Fitting a minibinder to a DUF2200 protein

The surface this binder covers is built from helices and neighbouring loops, with a patch of nonpolar side chains and several lysines and arginines. It belongs to the target, a DUF2200 domain-containing protein from Sphingobacteriaceae.

Target sequence: MDNTRVYKMSFAGVYPHYIQKAEKKGRTKAEVDEIIYWLTGYDEDALQQHLDDKTNFETFFAQAPQINPNVSKITGVICGYRVEEIEDKLMQKIRYLDKLVDELAKGKTMEKILRK

Starting binder, 94 residues: GKKTYKEIIKELFEELFQAQNEDEENSIKHFYEFSLLVIEAFKKLPGKDEAIAKFEQALSKIPNEDTAVIQAYILQLQFFDLIDELEEEEAANQ

The predicted pose of the binder on its target:
């Protein structure tokens, strides 16, 4: 499967959508950022730098200090894809983010979203 | 059996994301044609009028950006959000 067009999207191009999706359901930008920190190991300064640089998704995940080892506990469907069954590891990471933000927007607590 | 509307929509977005090596003009044309196909598939859903209206409103607010893939990706996320909302509303009215 060739997802090259998706990988070349800037992270900053999609990021406002994640914020808007959460805020429409009474959740916050801070919670979306916490999901990103949990997923990638980035801190606030690193996230902002990638936003400012318009880093594409491929580079954004390639430079992540540590993909959280508990991503293996993320299961379920987003946009018709079962995330645990996605074979392309980069695409799977992108869909993990989509899935966790979706859980936030659906009212799941941060304790449950940020798998331990 | 017949494909569900979710399967139809999933396949339409897969075709868009897997399109390769087109110039910017062709990418914009593909995004427009794809959006029409998504709207047409969405019209087959039960309780679709409000979901169609929300989807059309979202499309009218997409800025004039040169990056059709980003727009299509966000549209995919929003479309499935609208479907989830419709299904939740239908369940609540049962």
């Amino acid at each position: 499967m060739d997802n090259t067009r998706v990988y070349k999207m800037s992270f900053a191009g999609v990021y406002p959508h994640y914020i808007q999706k959460a805020e429409k359901k009474g959740r916050t930008k801070a919670e979306v950022d916490e999901i990103i920190y949990w997923l990638t190991g980035y801190d606030e300064d690193a996230l902002q730098q990638h936003l400012d640089d318009k880093t594409n998704f491929e580079t954004f995940f390639a430079q992540a200090p540590q993909i959280n080892p508990n991503v293996s506990k993320i299961t379920g469907v987003i946009c018709g894809y079962r995330v645990e069954e996605i074979e392309d590891k980069l695409m799977q990471k992108i869909r993990y983010l989509d899935k966790l933000v979706d859980e936030l927007a659906k009212g799941k607590t941060m304790e449950k979203i940020l798998r331990k | 059996g017949k494909k569900t509307y979710k399967e139809i929509i999933k396949e339409l977005f897969e075709e868009l994301f897997q399109a390769q090596n087109e110039d910017e003009e062709n990418s914009i044309k593909h995004f427009y044609e794809f959006s029409l196909l998504v709207i047409e598939a969405f019209k087959k859903l039960p309780g679709k009028d409000e979901a169609i209206a929300k989807f059309e409103q979202a499309l009218s607010k997409i800025p004039n950006e040169d990056t059709a893939v980003i727009q299509a990706y966000i549209l995919q996320l929003q479309f499935f959000d609208l479907i989830d909302e419709l299904e939740e509303e239908e369940a609540a009215n049962q």

All structures and binding effects here are computed predictions, and experiments might show otherwise.

At the start, binder helix 4 lays Val69, Ile70 and Tyr73 against target Met9, passes target His17 and Cys79, and forms salt bridges with target Lys21 and Lys106. Binder helix 1 reaches target Arg5, Val6, Gly80 and Tyr81. Each step makes substitutions in the parent sequence, meaning the best binder so far, and is judged against it.

What does p.Lys10Glu/p.Leu16Ile do in helix 1? The prediction hardly moves, and the parent sequence stays. Binder Lys10 lies against target Gly80 and Tyr81 and hydrogen-bonds to the Gly80 backbone, whereas Glu10 makes no lasting contact. Neither residue at position 16 engages the target. The lysine's contacts appear dispensable in this pairing.

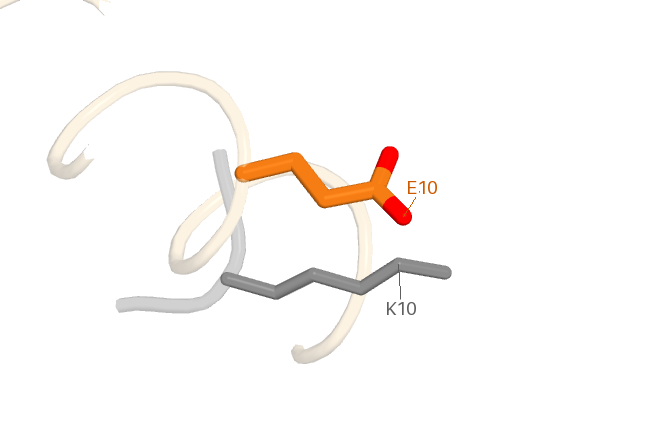
The p.Lys10Glu site, with the old binder overlaid on the new pose, the old side chain gray and the new orange; target residues, elsewhere blue, are too distant to draw. Only one of the repeated predictions is pictured each time, with dashes for its possible hydrogen bonds; some don't hold up in repeat predictions, and the text doesn't count them.

How does p.Glu14Lys/p.Tyr73Arg fare, across helices 1 and 4? It brings a large predicted loss and is dropped. In the parent sequence, Glu14 hydrogen-bonds to target Tyr81, while Tyr73 nestles against target Val6, Met9 and Val14 and hydrogen-bonds to Arg95 and Asp98. The variant cannot be placed reliably. Arginine plausibly suits this partly nonpolar site poorly, but either substitution could be responsible.

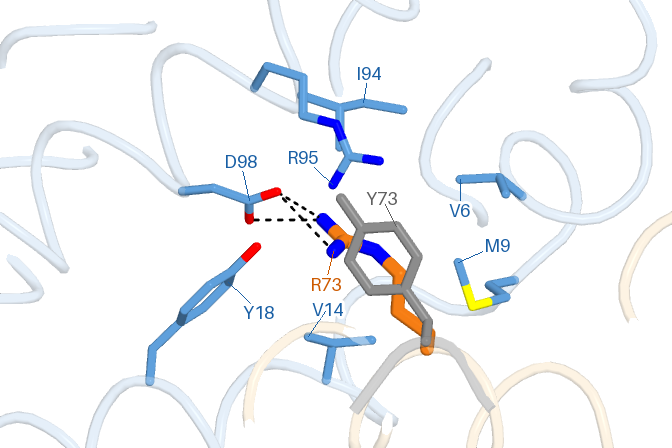
The p.Tyr73Arg site among target Val6, Met9, Val14, Tyr18, Ile94, Arg95 and Asp98.

What follows from p.Asn21Gln/p.Phe79Leu, in the same two helices? The modelled interface improves, and both substitutions are carried forward. Binder Asn21 has no stable partner, but Gln21 rests against target Thr4 and Arg5, and binder Glu24 now meets Arg5 too. Position 79 stays out of steady contact. The added contact around Arg5 may help, although an indirect effect of Leu79 cannot be excluded.

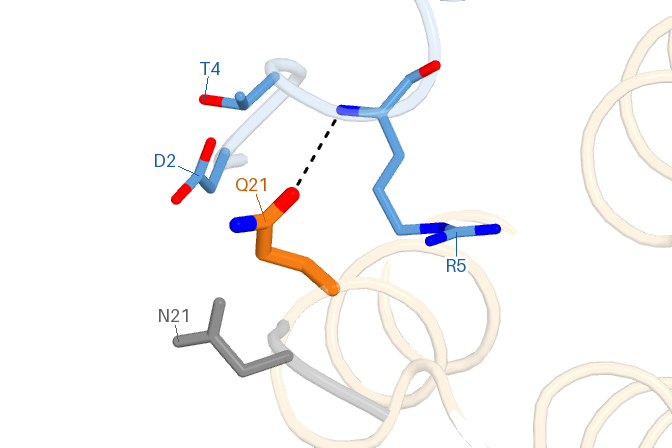
The p.Asn21Gln site by target Asp2, Thr4 and Arg5, with the old binder overlaid on the new pose.

What happens with p.Phe13Arg/p.Asp81Asn? The modelled interface deteriorates sharply, so the pair is discarded. Binder Asp81, in helix 4, normally forms a salt bridge with target Lys21, while Phe13 in helix 1 has no regular target contact. The variant has no dependable bound arrangement to inspect. Replacing an aromatic ring with a charge might disturb the binder's own fold, but the two effects are not separated.

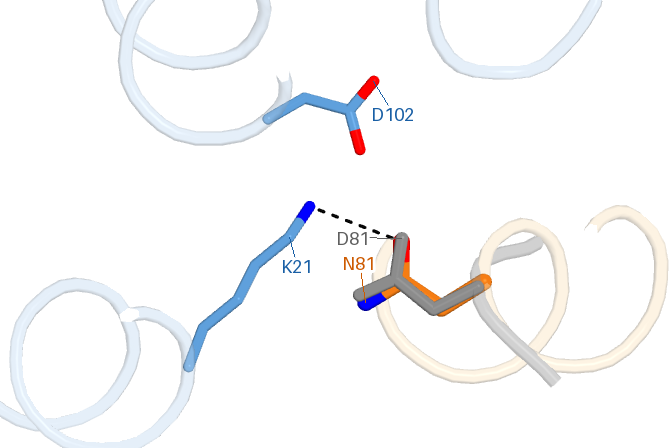
The p.Asp81Asn site with target Lys21 and Asp102.

And p.Gln20Met alone, near the end of helix 1? The result is a large predicted gain, and Met20 joins the parent sequence. Gln20 only grazes target Arg5, whereas Met20 hydrogen-bonds to it through the binder backbone. Since glutamine has the same backbone atoms, methionine probably acts indirectly, perhaps by settling the helix end into a suitable position.

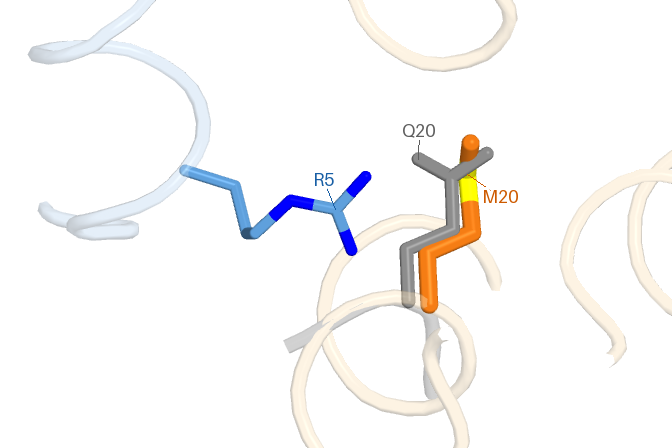
The p.Gln20Met site beside target Arg5.

How does helix 4 take p.Leu77Met/p.Gln78Val? The prediction is about level, and neither is kept. Flexible Met77 retains leucine's contacts with target His17, Cys79 and Asp98 and adds Tyr18, while the shorter Val78 nearly loses glutamine's contact with His17. Binder Gln21 gains a hydrogen bond to the target Arg5 backbone, and binder Phe80 reaches target Gly80. Extra contacts need not make a better design.

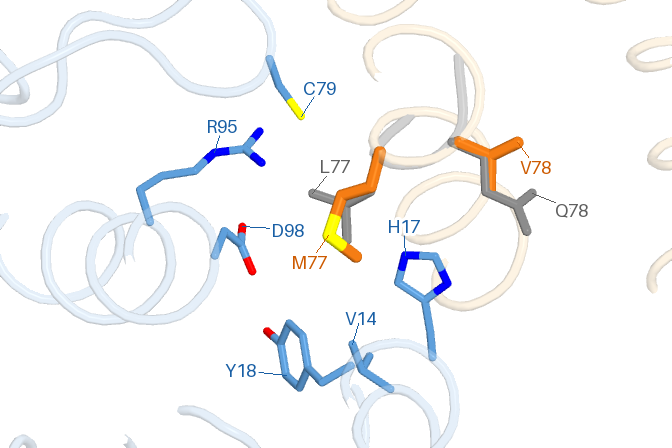
The p.Leu77Met/p.Gln78Val sites with target Val14, His17, Tyr18, Cys79, Arg95 and Asp98.

What comes of p.Gln21Asn/p.Gln57Lys, which restores the original residue at position 21? There is no clear predicted change, so Gln21 remains. In the parent sequence it hydrogen-bonds to target Asn3 and touches Arg5; Asn21 instead meets Asp2 and bonds to the Arg5 backbone. Position 57, in helix 3, engages nothing on the target either way. With Met20 present, either amide seems to serve.

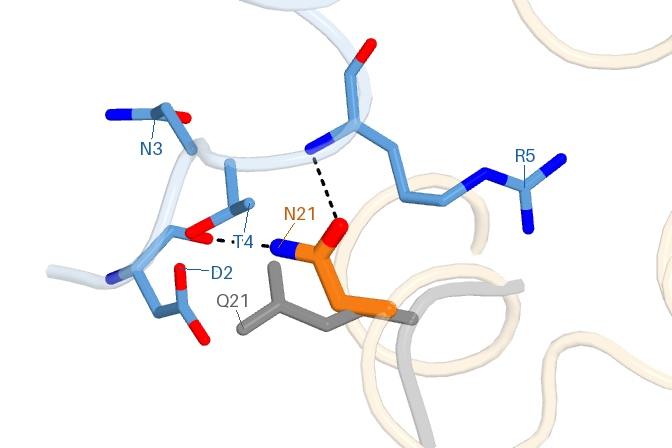
The p.Gln21Asn site near target Asp2, Asn3, Thr4 and Arg5.

What about two tyrosines, p.Phe17Tyr/p.Asp81Tyr? The modelled interface fares much as before, and the parent sequence stands. Binder position 17 keeps target Met1 but loses Val6 and a backbone hydrogen bond to Asn3. Binder Tyr81 trades the salt bridge with target Lys21, and an unfavorable closeness to Asp102, for contact with Lys21, Ala105 and Lys106. Among other shifts, the Met20 bond to target Arg5 disappears. Gains and losses may cancel, and the Lys21 bridge looks replaceable.

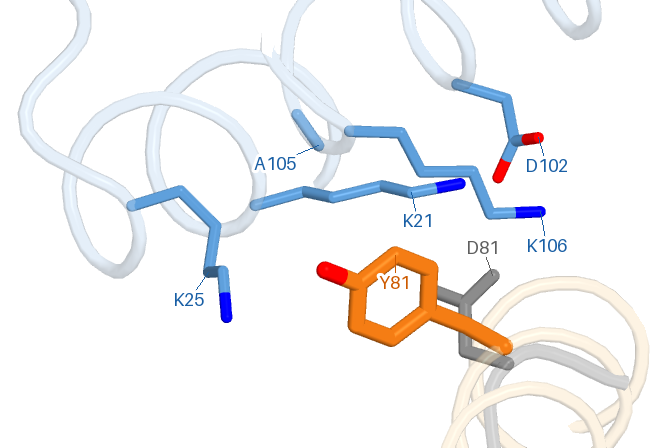
The p.Asp81Tyr site with target Lys21, Lys25, Asp102, Ala105 and Lys106.

Where does p.Thr4Ser/p.Pro63Lys, in the binder's loops, lead? It yields a predicted gain, and both substitutions enter the parent sequence. Neither position holds onto the target before or after. In helix 4, however, the Glu65 backbone gains a hydrogen bond and Asp66 a salt bridge, both to target Arg5, although binder Lys54 approaches the like-charged target Lys24. Removing a rigid proline may let helix 4 adjust, but Ser4 could also contribute.

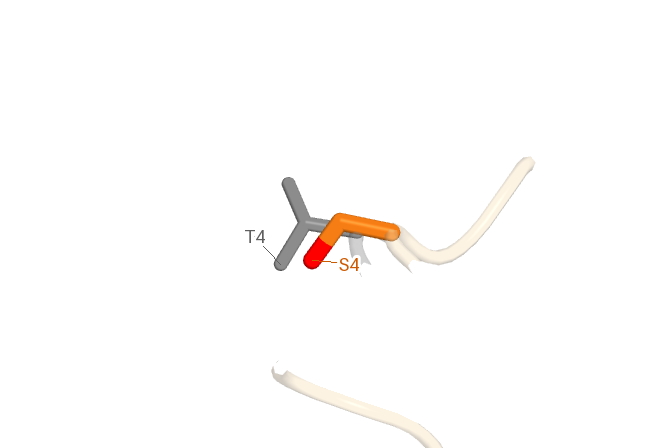
The p.Thr4Ser site, with no target residue near enough to draw.

How does the binder respond to p.Gln18Glu/p.Asp84Glu? Predicted binding is essentially unchanged, and the pair is left behind. In helix 1, Glu18 brushes target Asn3, where Gln18 has no steady partner. In helix 4, Glu84 preserves aspartate's salt bridge to target Lys106 and its proximity to acidic Asp102, so the charge balance is probably similar. Binder Gln21 gains a hydrogen bond to target Thr4, while binder Asp81 fits less closely against target Lys21.

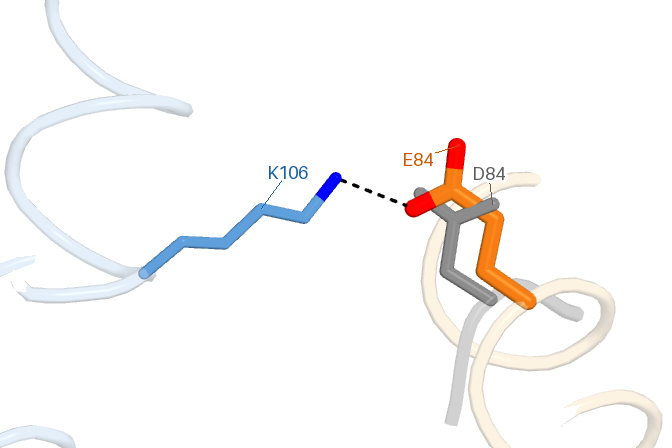
The p.Asp84Glu site beside target Lys106.

What does p.Gln18Glu do by itself? It gives neither a predicted gain nor a loss and is not retained. Glutamate again just skims target Asn3, suggesting that this position is too peripheral for the added charge to matter.

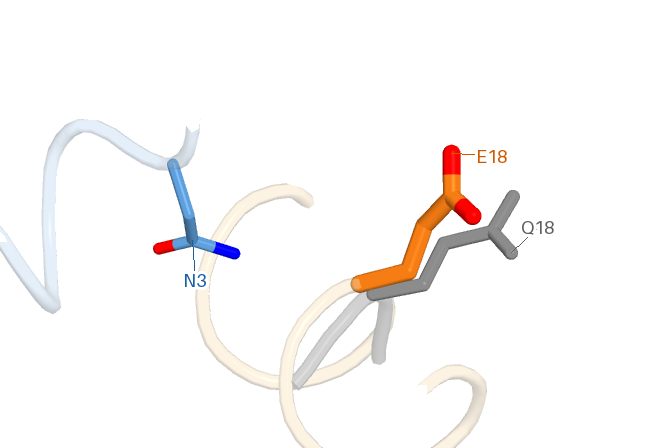
The p.Gln18Glu site beside target Asn3.

What is the effect of p.Glu65Gln, at the start of helix 4? The prediction holds steady, and Glu65 stays. Its backbone hydrogen bond to target Arg5 fades to a faint touch with glutamine, and binder Met20 and Ser27 lose their bonds to that arginine as well. The contacts do not explain why this costs so little.

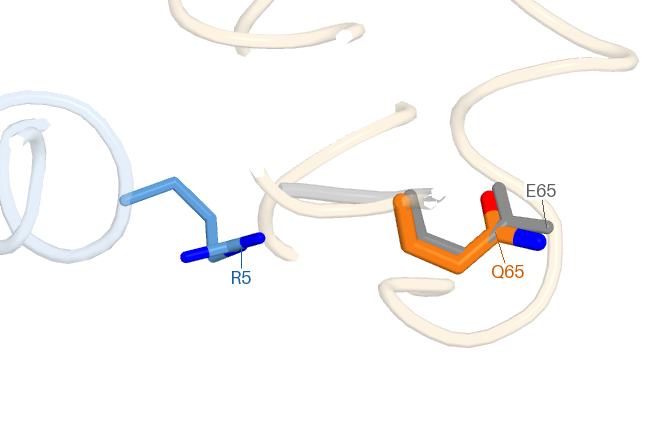
The p.Glu65Gln site with target Arg5.

How does p.Asp84Glu/p.Asn93Gln turn out, farther along that helix? The modelled interface is comparable, so the parent sequence is unchanged. Glu84 again keeps the bridge to target Lys106 while binder Asp81 loosens against target Lys21, and position 93 has no lasting contact in either form. Either acid seems adequate at position 84.

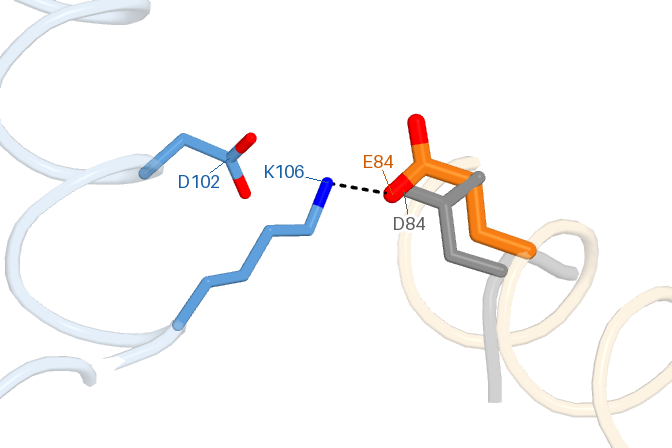
The p.Asp84Glu site with target Asp102 and Lys106.

What if helix 3 receives p.Ile52Lys? Little changes in the prediction, and Ile52 is kept. Neither the nonpolar side chain nor the charged one settles against the target, which may be why so different a residue is tolerated.

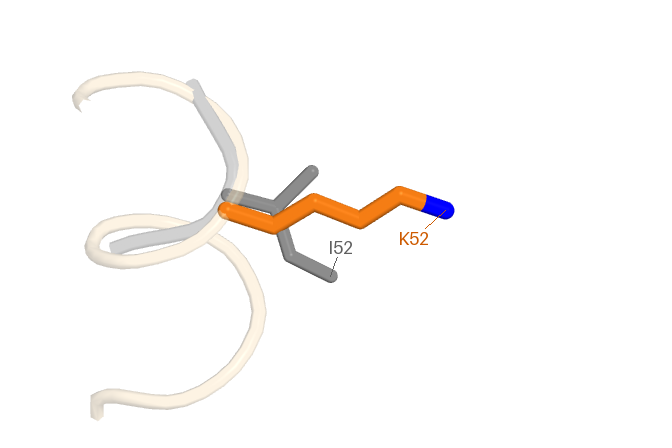
The p.Ile52Lys site, too far from the target for any of its residues to appear.

And p.Glu56Lys/p.Asn64Asp, in helix 3 and the following loop? The predicted outcome is a tie, and neither is adopted. Both positions lack a consistent target partner before and after, so their altered charges probably have little to act on. Binder Glu24 gains a backbone hydrogen bond to target Arg5 without evident benefit.

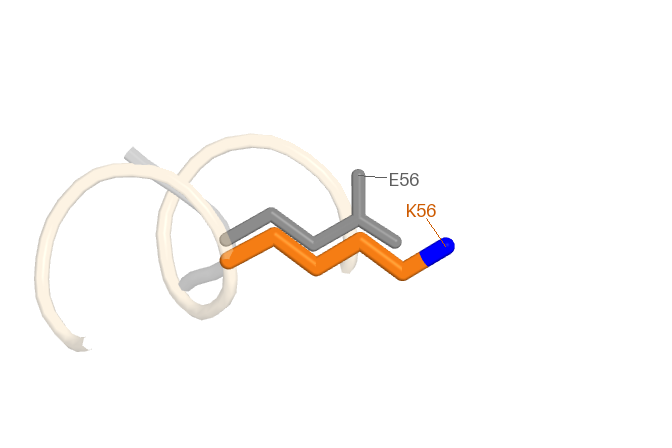
The p.Glu56Lys site, with no target residue within drawing range.

What does p.Phe80Tyr bring to helix 4? The modelled interface does about as well as before, and Phe80 remains. Both rings lean on target Cys79, and tyrosine also reaches Gly80. The shared aromatic ring seems to supply what is useful here.

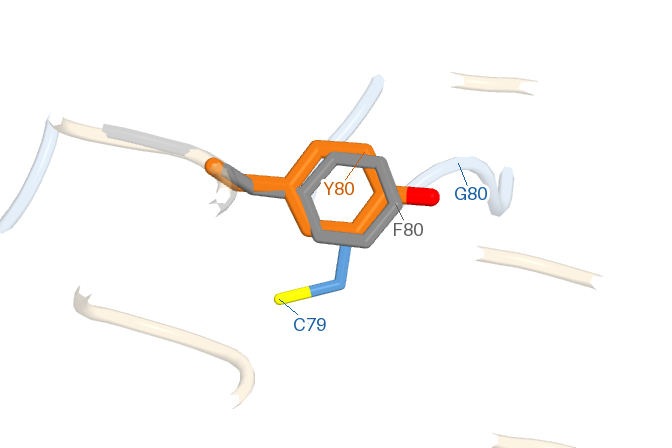
The p.Phe80Tyr site by target Cys79 and Gly80.

How does p.Gln76Glu fare, one turn away? No real predicted difference emerges, so Gln76 stays. Contact with target Cys79 persists, and the hydrogen bond to target Arg95 becomes a salt bridge. The cost of stripping water from a charged group may offset the added attraction.

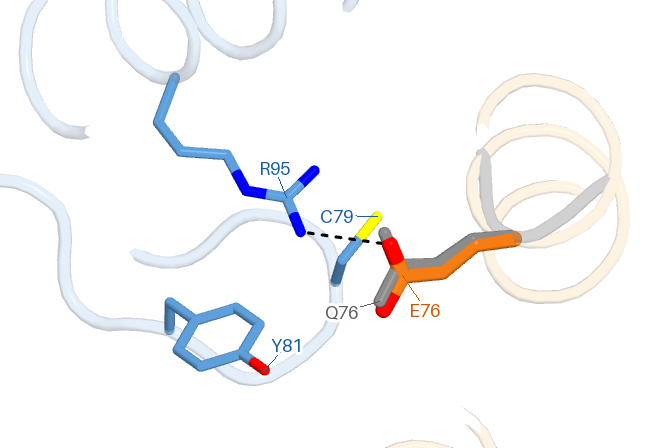
The p.Gln76Glu site with target Cys79, Tyr81 and Arg95.

What results from p.Glu88Asp, toward the end of helix 4? The prediction is much the same, and the substitution is set aside. Glu88 has only a glancing contact with target Lys106, which the shorter aspartate loses. Binder Gln21 gains a hydrogen bond to target Thr4 and binder Tyr73 meets target Val14, with no apparent net effect.

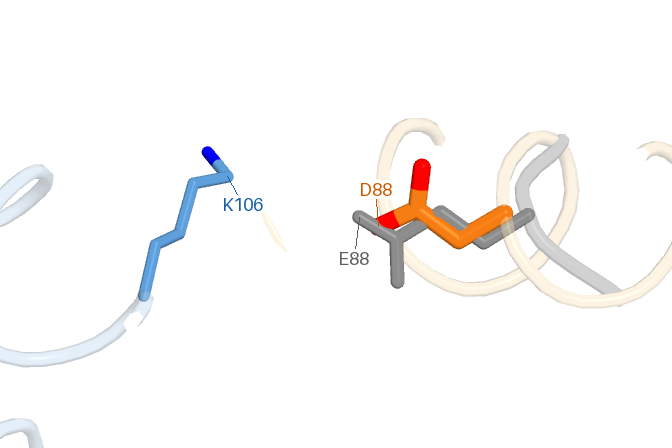
The p.Glu88Asp site with target Lys106.

The best design overall carries p.Thr4Ser/p.Gln20Met/p.Asn21Gln/p.Pro63Lys/p.Phe79Leu. It shows a large predicted gain over the start, and its interface is modelled with confidence.

Final sequence: GKKSYKEIIKELFEELFQAMQEDEENSIKHFYEFSLLVIEAFKKLPGKDEAIAKFEQALSKIKNEDTAVIQAYILQLQLFDLIDELEEEEAANQ

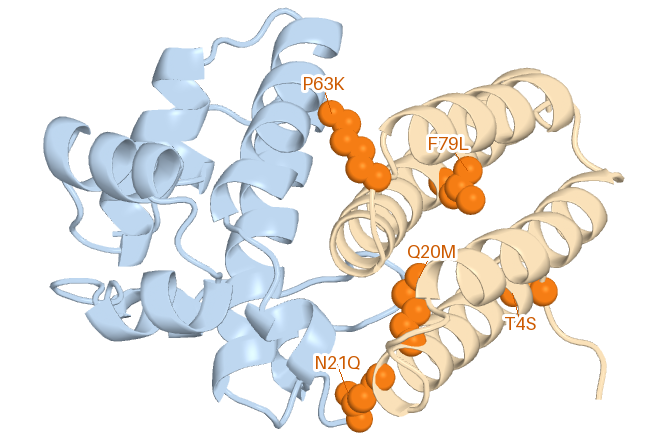
The whole final complex, with the target pale blue, the binder pale orange and side chains that differ from the start as orange spheres.

The predictions favor a binder whose helix 4 carries the central contacts. Nonpolar Val69, Ile70, Ile74 and Leu77 cover the surface around target Met9, Val14 and His17, and an aromatic ring at position 80 meets target Cys79. Binder Tyr73 combines nonpolar contact with hydrogen bonds to target Arg95 and Asp98. Glutamine or glutamate serves at binder position 76, and acids at 81, 84 and 85 pair with target Lys21, Lys106 and Lys25, though the first can apparently give way to tyrosine. From helix 1, Glu14 bonds to target Tyr81 and Phe17 covers target Val6.

Every predicted gain coincides with new contacts to target Arg5, which ends up surrounded by binder Met20, Glu24, Ser27, Glu65, Asp66 and Val69. Only methionine at position 20 is shown to help on its own, and individual hydrogen bonds there can come and go with little effect. The predictions argue against bringing positive charges to binder positions 14 and 73 together, or combining Arg13 with Asn81, and they offer little reward for simply adding contacts or changing peripheral charges.